The starting design was a 92-residue minibinder modelled against a bacterial STAS/SEC14 domain-containing protein.

Target sequence: MEETKFKLWYDEKEGVLRSEIYKKFDIETLEEYFAEISKFTPEQQHYIIGWVFCDAQQMPDKDARMLAKEKFKTAHFKKIANLGAKPIVRMVSNIIMIAVGKGKDNKYFESEEDALAWIRAEKEKDKKAQAS

Starting design: SRRRRIFRRFRRRLLRLLARGGGDEVIRELADFFAYEVLEGDIDSVDIEDIEKFKENLEEESKDENGEENPKFIKPILRLFRKFLRELRRLQ

The two are predicted to dock like this:
Amino acid sequence: MEETKFKLWYDEKEGVLRSEIYKKFDIETLEEYFAEISKFTPEQQHYIIGWVFCDAQQMPDKDARMLAKEKFKTAHFKKIANLGAKPIVRMVSNIIMIAVGKGKDNKYFESEEDALAWIRAEKEKDKKAQAS
Amino acid sequence: SRRRRIFRRFRRRLLRLLARGGGDEVIRELADFFAYEVLEGDIDSVDIEDIEKFKENLEEESKDENGEENPKFIKPILRLFRKFLRELRRLQ
Repeated sequence: MEETKFKLWYDEKEGVLRSEIYKKFDIETLEEYFAEISKFTPEQQHYIIGWVFCDAQQMPDKDARMLAKEKFKTAHFKKIANLGAKPIVRMVSNIIMIAVGKGKDNKYFESEEDALAWIRAEKEKDKKAQAS
Repeated sequence: SRRRRIFRRFRRRLLRLLARGGGDEVIRELADFFAYEVLEGDIDSVDIEDIEKFKENLEEESKDENGEENPKFIKPILRLFRKFLRELRRLQ
């Protein structure tokens, strides 16, 4: 029986897509993850808050890193707040996000409270930019 | 451009350090990944703060409680990052 690799759900109260990742991001898991992401509307995908757990604390293989780069380049993500990521995962993710020109859109936090506060502030900035 | 020359020099020196061998294989792979994706890619879009965060994470990873990374391997790399960041800040 296959174990759960990740969970994705939309938090209507906070207006964020929530993610919890438990397994190493190999090609199969990445494809499944983004396939599940695509079931949400583009607007629902704008703000992500995600936890990195367990075996997800591993550096993906080279092929998976290249696939992740392609997926993040075309994703609808505006801001991603990450929790629980160890330095190795932070470094891999930073390289990928920098490579696709989104280095400032991906941040790491020690507490969910801080992650949500940042997301709310970014949502307010976006509302003000649209009203201009 | 000066920026392109700085990035090219840093990449060359980083790759030379990695070629010496030693150190943790995961850290070596991360540094190599950085060299090819950040130092050779679209360098005009690279922010100094992103590079500084990468260096800070590298420092944190190298200070694992039970296995501090080999000083002969990690210290030259961190020193090279600090020099690189100083040169980039002078261009601002």

The binder sat with helices 2 and 3 against a largely helical face of the target. Its V26, L30, F33, F34, V38, F54 and L58 covered a nonpolar patch that included target M59, I88, M91, V92 and I95. Around the edge, binder E29, E37, D47 and E60 formed salt bridges with target R65, K69, K104 and R90, respectively.

All structures here were predicted, and every outcome came from scoring those models, not from measurement. Each mutant was built on the best design so far, the incumbent, and compared with it.

## Mutant 1: E37G/L58W

E37G/L58W ranked far lower than the start and yielded no reliable model of the complex. On helix 2, E37 had paired with target K69 and touched I95; on helix 3, L58 had rested against target M91. Glycine removes the charge and favors helix poorly, while tryptophan needs much more room, so either could have been responsible.

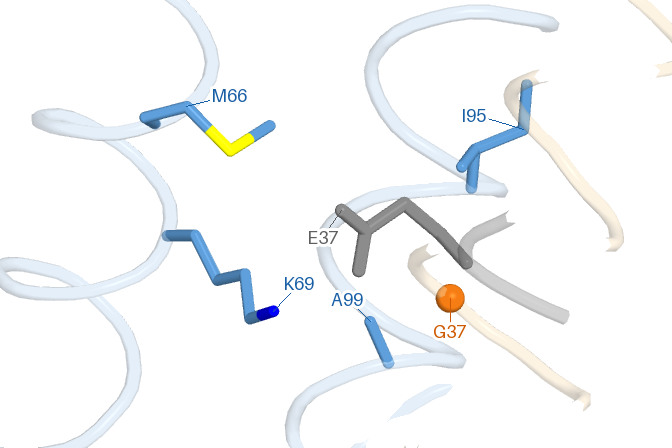
E37G laid onto the starting pose near target M66, K69, I95 and A99, with the old side chain gray, the new orange and the target's residues blue. Here and below, any dashes link polar atoms that lie close in one sampled model; some don't hold up in repeat predictions, and the text doesn't count them.

## Mutant 2: V26D/D64H

V26D/D64H was predicted to strengthen binding and became the incumbent. In helix 2, D26 kept valine's contact with target M59 but lost I88, while loop position 64 had no steady target contact before or after. Elsewhere, binder E49 and D50 gained salt bridges to target K104. These may have contributed, though the local contacts did not explain the gain.

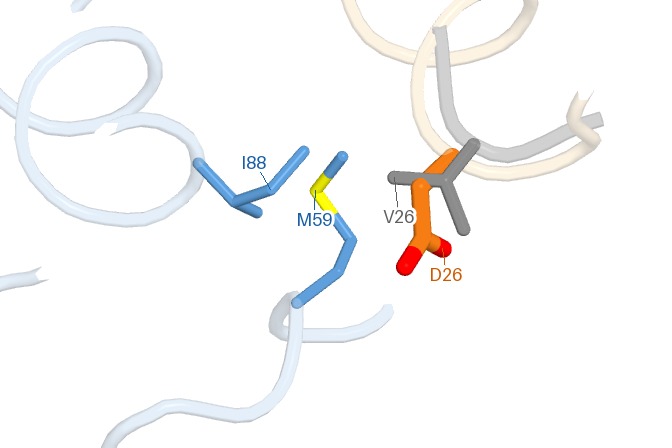
V26D beside target M59 and I88.

## Mutant 3: E37H/E60D

With E37H/E60D, predicted binding was weaker. H37 touched target M66 in place of K69 and I95, giving up the salt bridge. On helix 3, the shorter D60 still met target P87 but no longer paired with R90, and binder D50 lost its bridge to K104. Less charge pairing around the rim was a plausible cause.

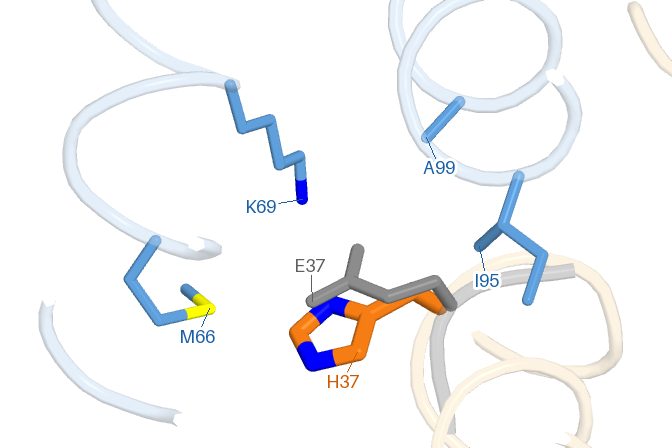
E37H among target M66, K69, I95 and A99.

## Mutant 4: E37Q/F54V

E37Q/F54V ranked much lower, and the binder adopted a different pose. Q37 only grazed target M97 and V100, having left K69. On helix 3, F54 had covered target M91 and I95, whereas V54 met I95 and I98. Losing a charge and an aromatic ring together may have left too little to fix the original placement.

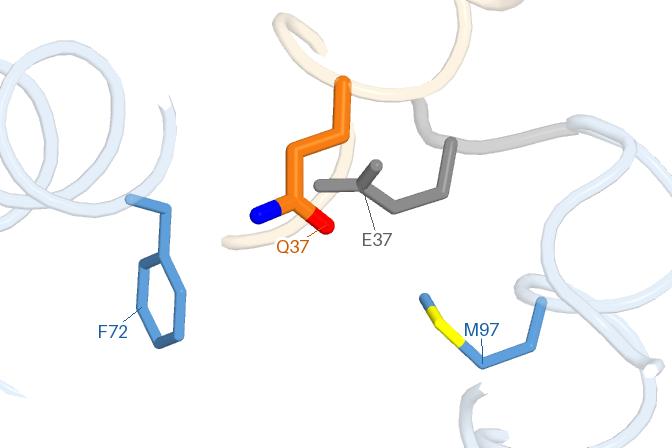
E37Q near target F72 and M97, with the old binder laid onto the new pose.

## Mutant 5: F33P/F54V

The predicted effect of F33P/F54V was strongly negative, with no trustworthy pose. F33 had lain against target R65, I95 and I96, and F54 against M91 and I95. Both rings were gone, and proline, which lacks a backbone amide hydrogen, probably also disturbed helix 2.

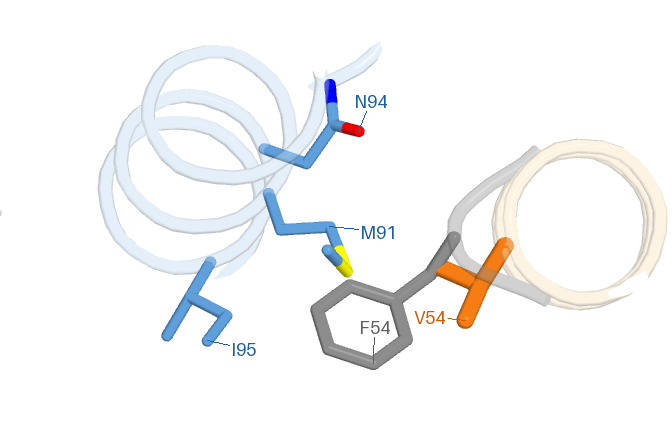
F54V laid onto the incumbent's pose by target M91, N94 and I95.

## Mutant 6: D26M/F34V

D26M/F34V was predicted to weaken binding greatly, and the binder could not be placed with confidence. D26 had touched target M59, and F34, further along helix 2, had touched I95. A small, branched valine might have left a gap and destabilized the helix, but its effect could not be separated from the methionine's.

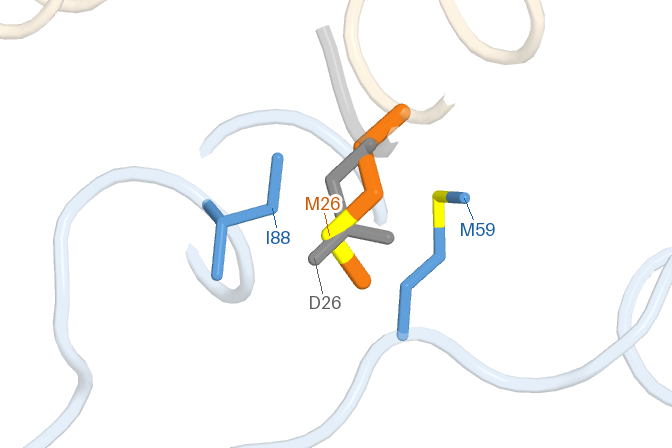
D26M beside target M59 and I88.

## Mutant 7: L30A/E60D

L30A/E60D ranked about level with the incumbent, which was kept. In helix 2, L30 had reached target M59, I88, M91 and V92; alanine only brushed that patch. D60 again lost the bridge to target R90. Meanwhile, binder D26 gained contact with target I88 and E61 hydrogen-bonded to its backbone, perhaps compensating. The tolerance of E60D here pointed to E37H as the likelier liability in mutant 3.

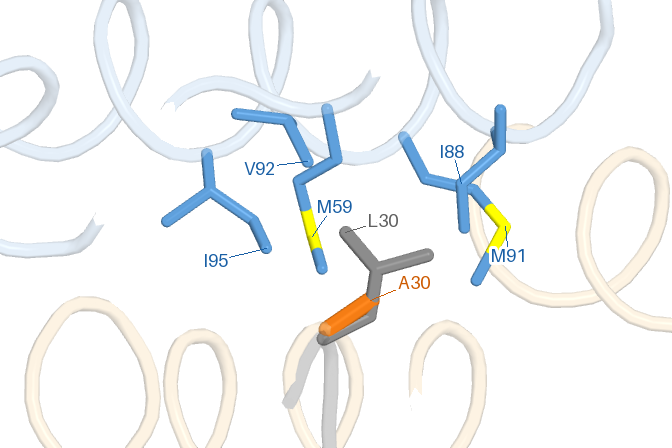
L30A facing target M59, I88, M91, V92 and I95.

## Mutant 8: D26I/E61L

D26I/E61L was predicted to be harmful. I26 moved from target M59 to I88, and L61, on helix 3, added P87 and M91 to the glutamate's contact with I88. However, binder L30 lost I88 and V92, and D50 lost its bridge to K104. The new nonpolar side chains seemed to displace existing contacts instead of reinforcing them.

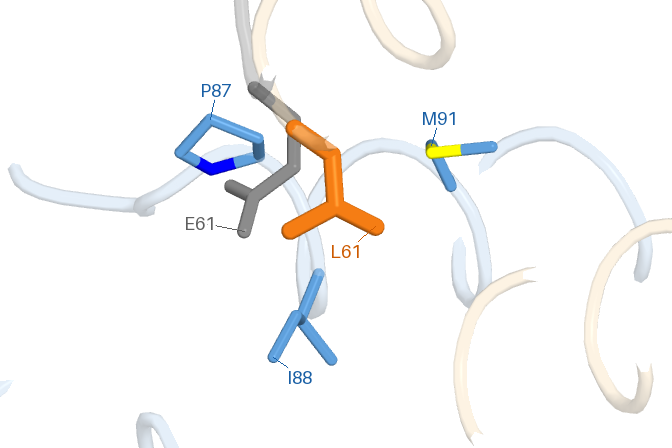
E61L against target P87, I88 and M91.

## Mutant 9: E29R/E49Q

Predicted binding was far weaker for E29R/E49Q, which had no dependable pose. E29 on helix 2 had paired with target R65, and E49 on helix 3 with target K104. The swaps removed both acids and put a positive charge where it would likely repel R65.

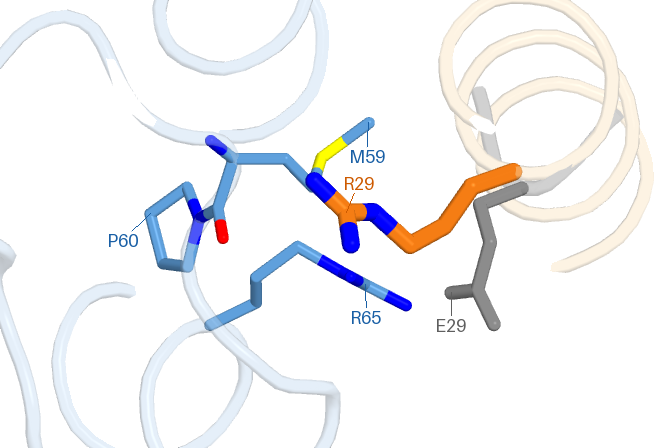
E29R laid onto the incumbent's pose near target M59, P60 and R65.

## Mutant 10: E37D/D50L

E37D/D50L ranked far lower, leaving the binder's position uncertain. Aspartate kept the charge at 37 but may have been too short to reach target K69. On helix 3, D50 had touched target I98 and G103 and paired with K104, a pairing that leucine cannot make.

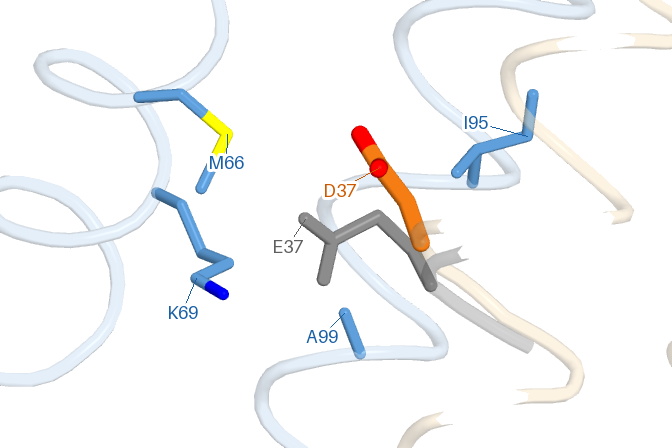
E37D laid onto the incumbent's pose by target M66, K69, I95 and A99.

## Mutant 11: E61V/P76E

E61V/P76E was predicted to be harmless, though not helpful enough to carry forward. Position 61 traded target I88 for P87, and position 76, in helix 4, had no steady target contact with either residue. Binder E49 and D50 both lost their bridges to target K104, suggesting that those pairings were not indispensable.

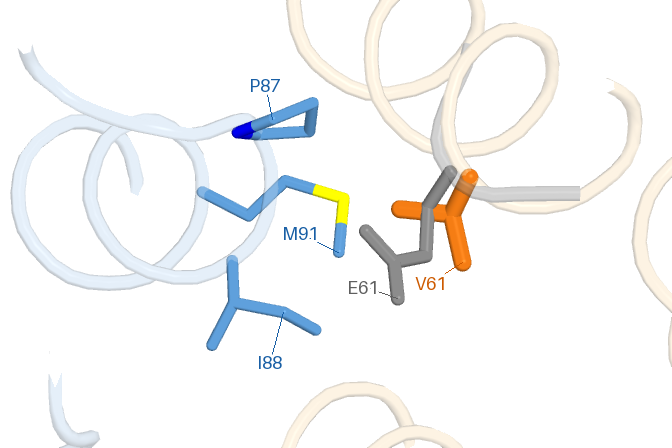
E61V beside target P87, I88 and M91.

## Mutant 12: E29Q/N57K

For E29Q/N57K, the predicted effect was large and negative. Neutral Q29 touched target M59 instead of pairing with R65. On helix 3, N57 had hydrogen-bonded to target R90 and touched M91; lysine kept only M91, perhaps repelled by the arginine. Binder E37 and V38 also lost contact with target I95.

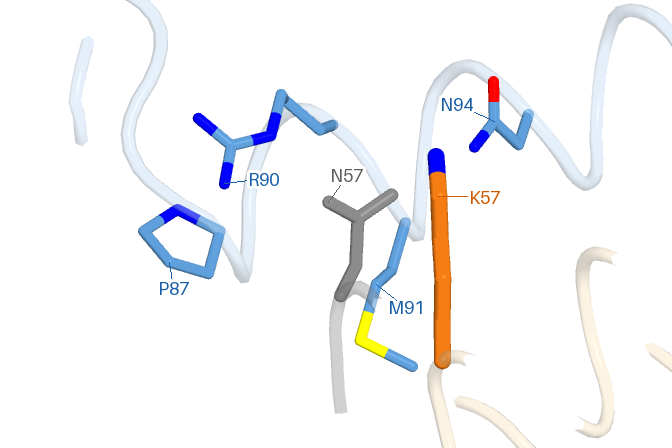
N57K near target P87, R90, M91 and N94.

## Mutant 13: E29H/E61S

E29H/E61S was predicted to weaken binding. H29, like the glutamine before it, lay against target M59 without a bridge to R65. S61 lost the glutamate's contact with target I88 and only skimmed that area. Since position 61 had accepted valine, the missing charge at 29 was a reasonable suspect, although serine's small size may also have mattered.

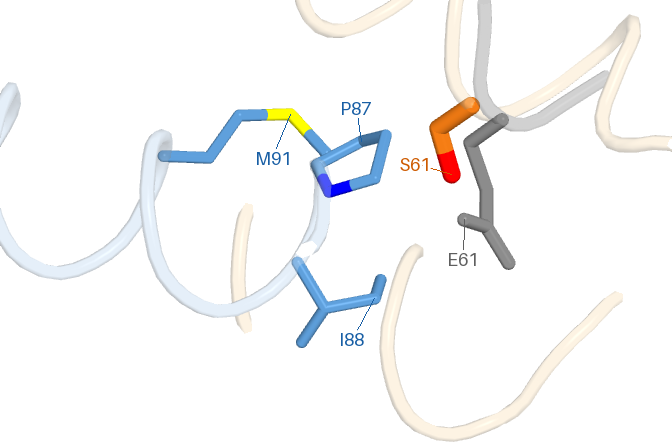
E61S near target P87, I88 and M91.

## Mutant 14: L30Y/F54Y

L30Y/F54Y ranked much lower and produced no credible complex. Both original side chains had faced the nonpolar patch and touched target M91. Tyrosines would add bulk and hydroxyl groups there, probably with neither the room nor the hydrogen-bond partners to accommodate them.

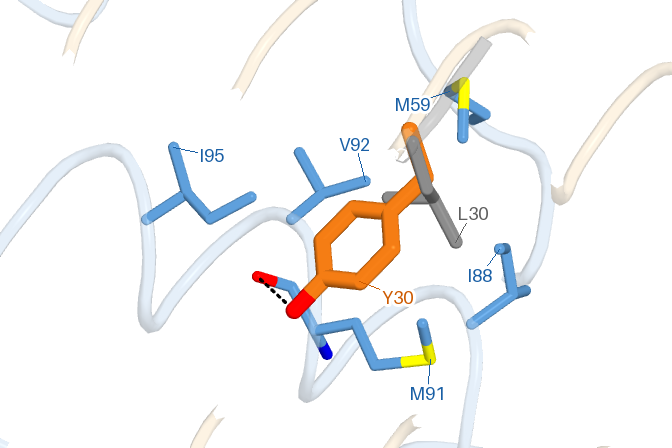
L30Y facing target M59, I88, M91, V92 and I95.

## Mutant 15: L30N/L58Y

L30N/L58Y was predicted to be very harmful. N30 hydrogen-bonded to the backbone of target I88 and kept M91, but gave up M59 and V92. Y58 touched M91 as leucine had, while binder E37 lost close contact with target K69. The new hydrogen bond apparently did not repay the cost of polar groups in this nonpolar region.

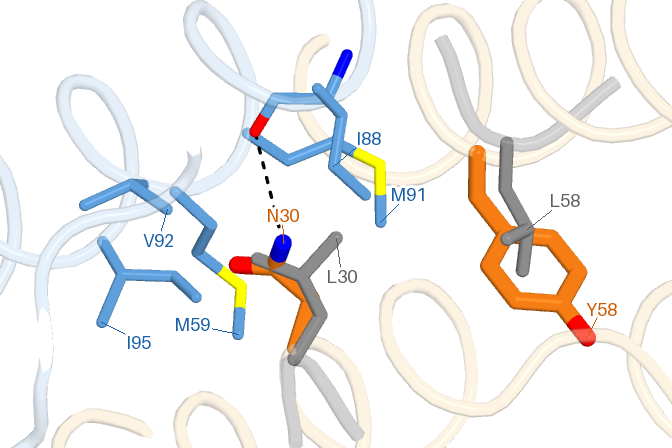
L30N and L58Y against target M59, I88, M91, V92 and I95.

## Mutant 16: L30A/E49D

Predicted binding was essentially unchanged by L30A/E49D, so the incumbent stayed. A30 made only glancing contact with leucine's former partners, and the shorter D49 lost target K104. As in mutant 7, binder D26 met target I88 and E61 bonded to its backbone, suggesting a repeatable adjustment to the smaller residue at 30.

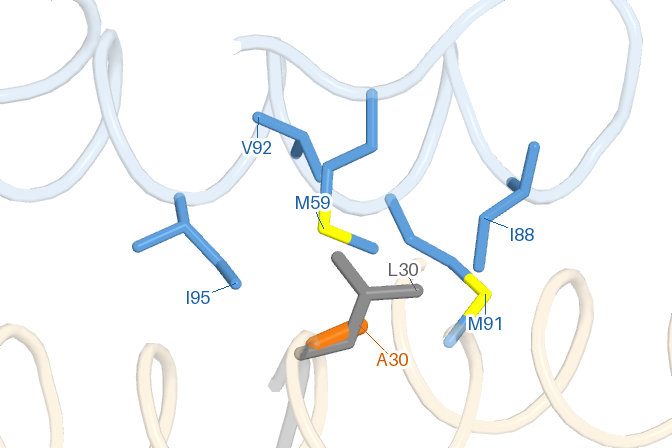
L30A near target M59, I88, M91, V92 and I95.

## Mutant 17: E29V/E37F

E29V/E37F ranked far lower. V29 touched target M59, and F37 spread across target R65, M66, K69 and I96, but the salt bridges to R65 and K69 were both gone. Broad nonpolar contact seemed a poor substitute for charge pairing along this edge.

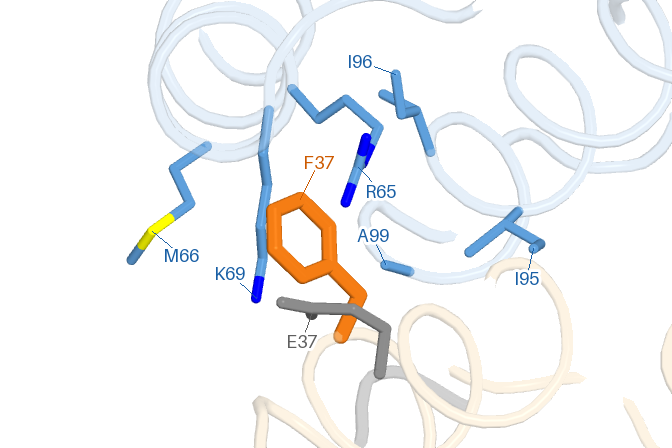
E37F among target R65, M66, K69, I95, I96 and A99.

## Mutant 18: L30A/F54V

L30A/F54V ranked higher and became the incumbent. Both smaller side chains kept only target M91. Binder K53 gained a hydrogen bond to the backbone of target N106, and E61 one to that of I88, although E49 lost its bridge to K104. Trimming both residues may have let the helices settle differently. L30A had appeared in neutral mutants and F54V in much poorer ones, so neither earned the credit alone.

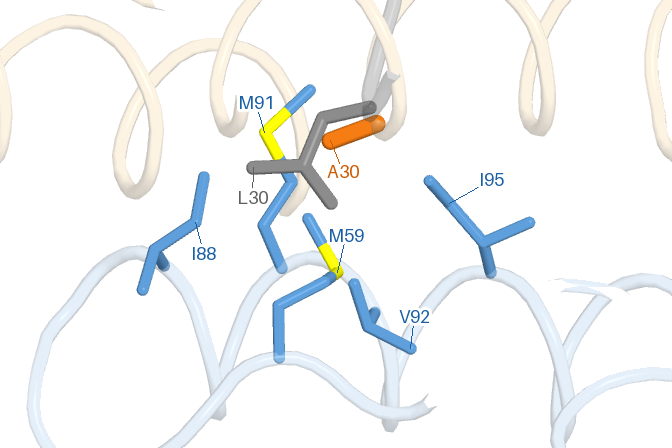
L30A opposite target M59, I88, M91, V92 and I95.

## Mutant 19: F34Y/K53I

F34Y/K53I made predicted binding far weaker, with no reliable pose, and was not kept. F34 had touched target I95, where an added hydroxyl might be hard to bury. On helix 3, K53 had hydrogen-bonded to the backbone of target G103 and N106, which an isoleucine side chain cannot do.

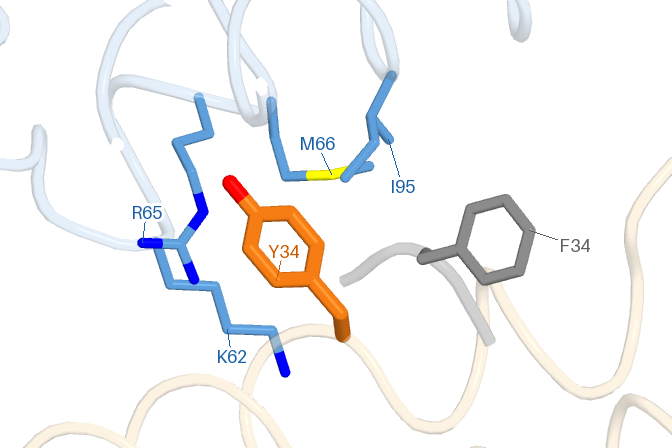
F34Y laid onto the incumbent's pose near target K62, R65, M66 and I95.

## The final design and what the target favored

The best design was mutant 18, carrying V26D/L30A/F54V/D64H. It ranked far higher than the start and had a confidently predicted interface.

Final design: SRRRRIFRRFRRRLLRLLARGGGDEDIREAADFFAYEVLEGDIDSVDIEDIEKVKENLEEESKHENGEENPKFIKPILRLFRKFLRELRRLQ

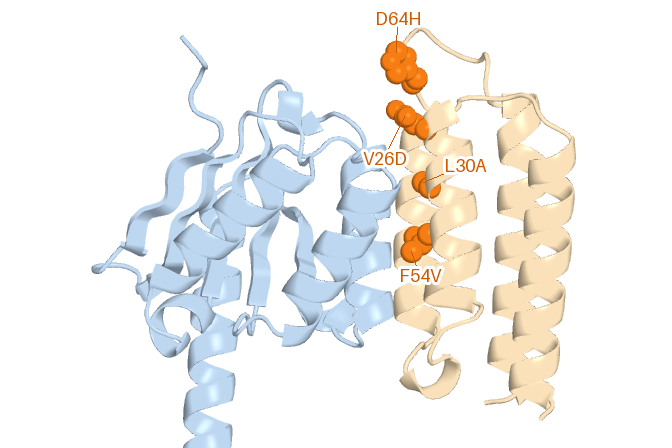
The whole final complex, with the target pale blue, the binder pale orange and the side chains that differ from the start as orange spheres.

The predictions favored a nonpolar center without excess bulk. Binder F33 and F34 covered target I95, V38 and V46 met I98, and A30, V54 and L58 met M91. Small side chains at 30 and 54 worked well together, and aspartate was acceptable at 26, beside target M59 and I88.

At the rim, the models favored glutamates at binder 29 and 37, facing target R65 and K69. Every mutant that replaced either ranked lower, though each also carried another swap. Acids near target K104 and R90 appeared more negotiable. Polar side chains completed the interface, with binder K53 bonding to the target backbone at G103 and N106, N57 to target N94, and E61 to the backbone of I88.

With the caveat that swaps were always tested in pairs, the predictions argued against proline or glycine in helix 2, large or polar replacements at 30, 34, 54 and 58, positive charges facing the target's arginines, and trading the salt bridges at 29 and 37 for nonpolar contact.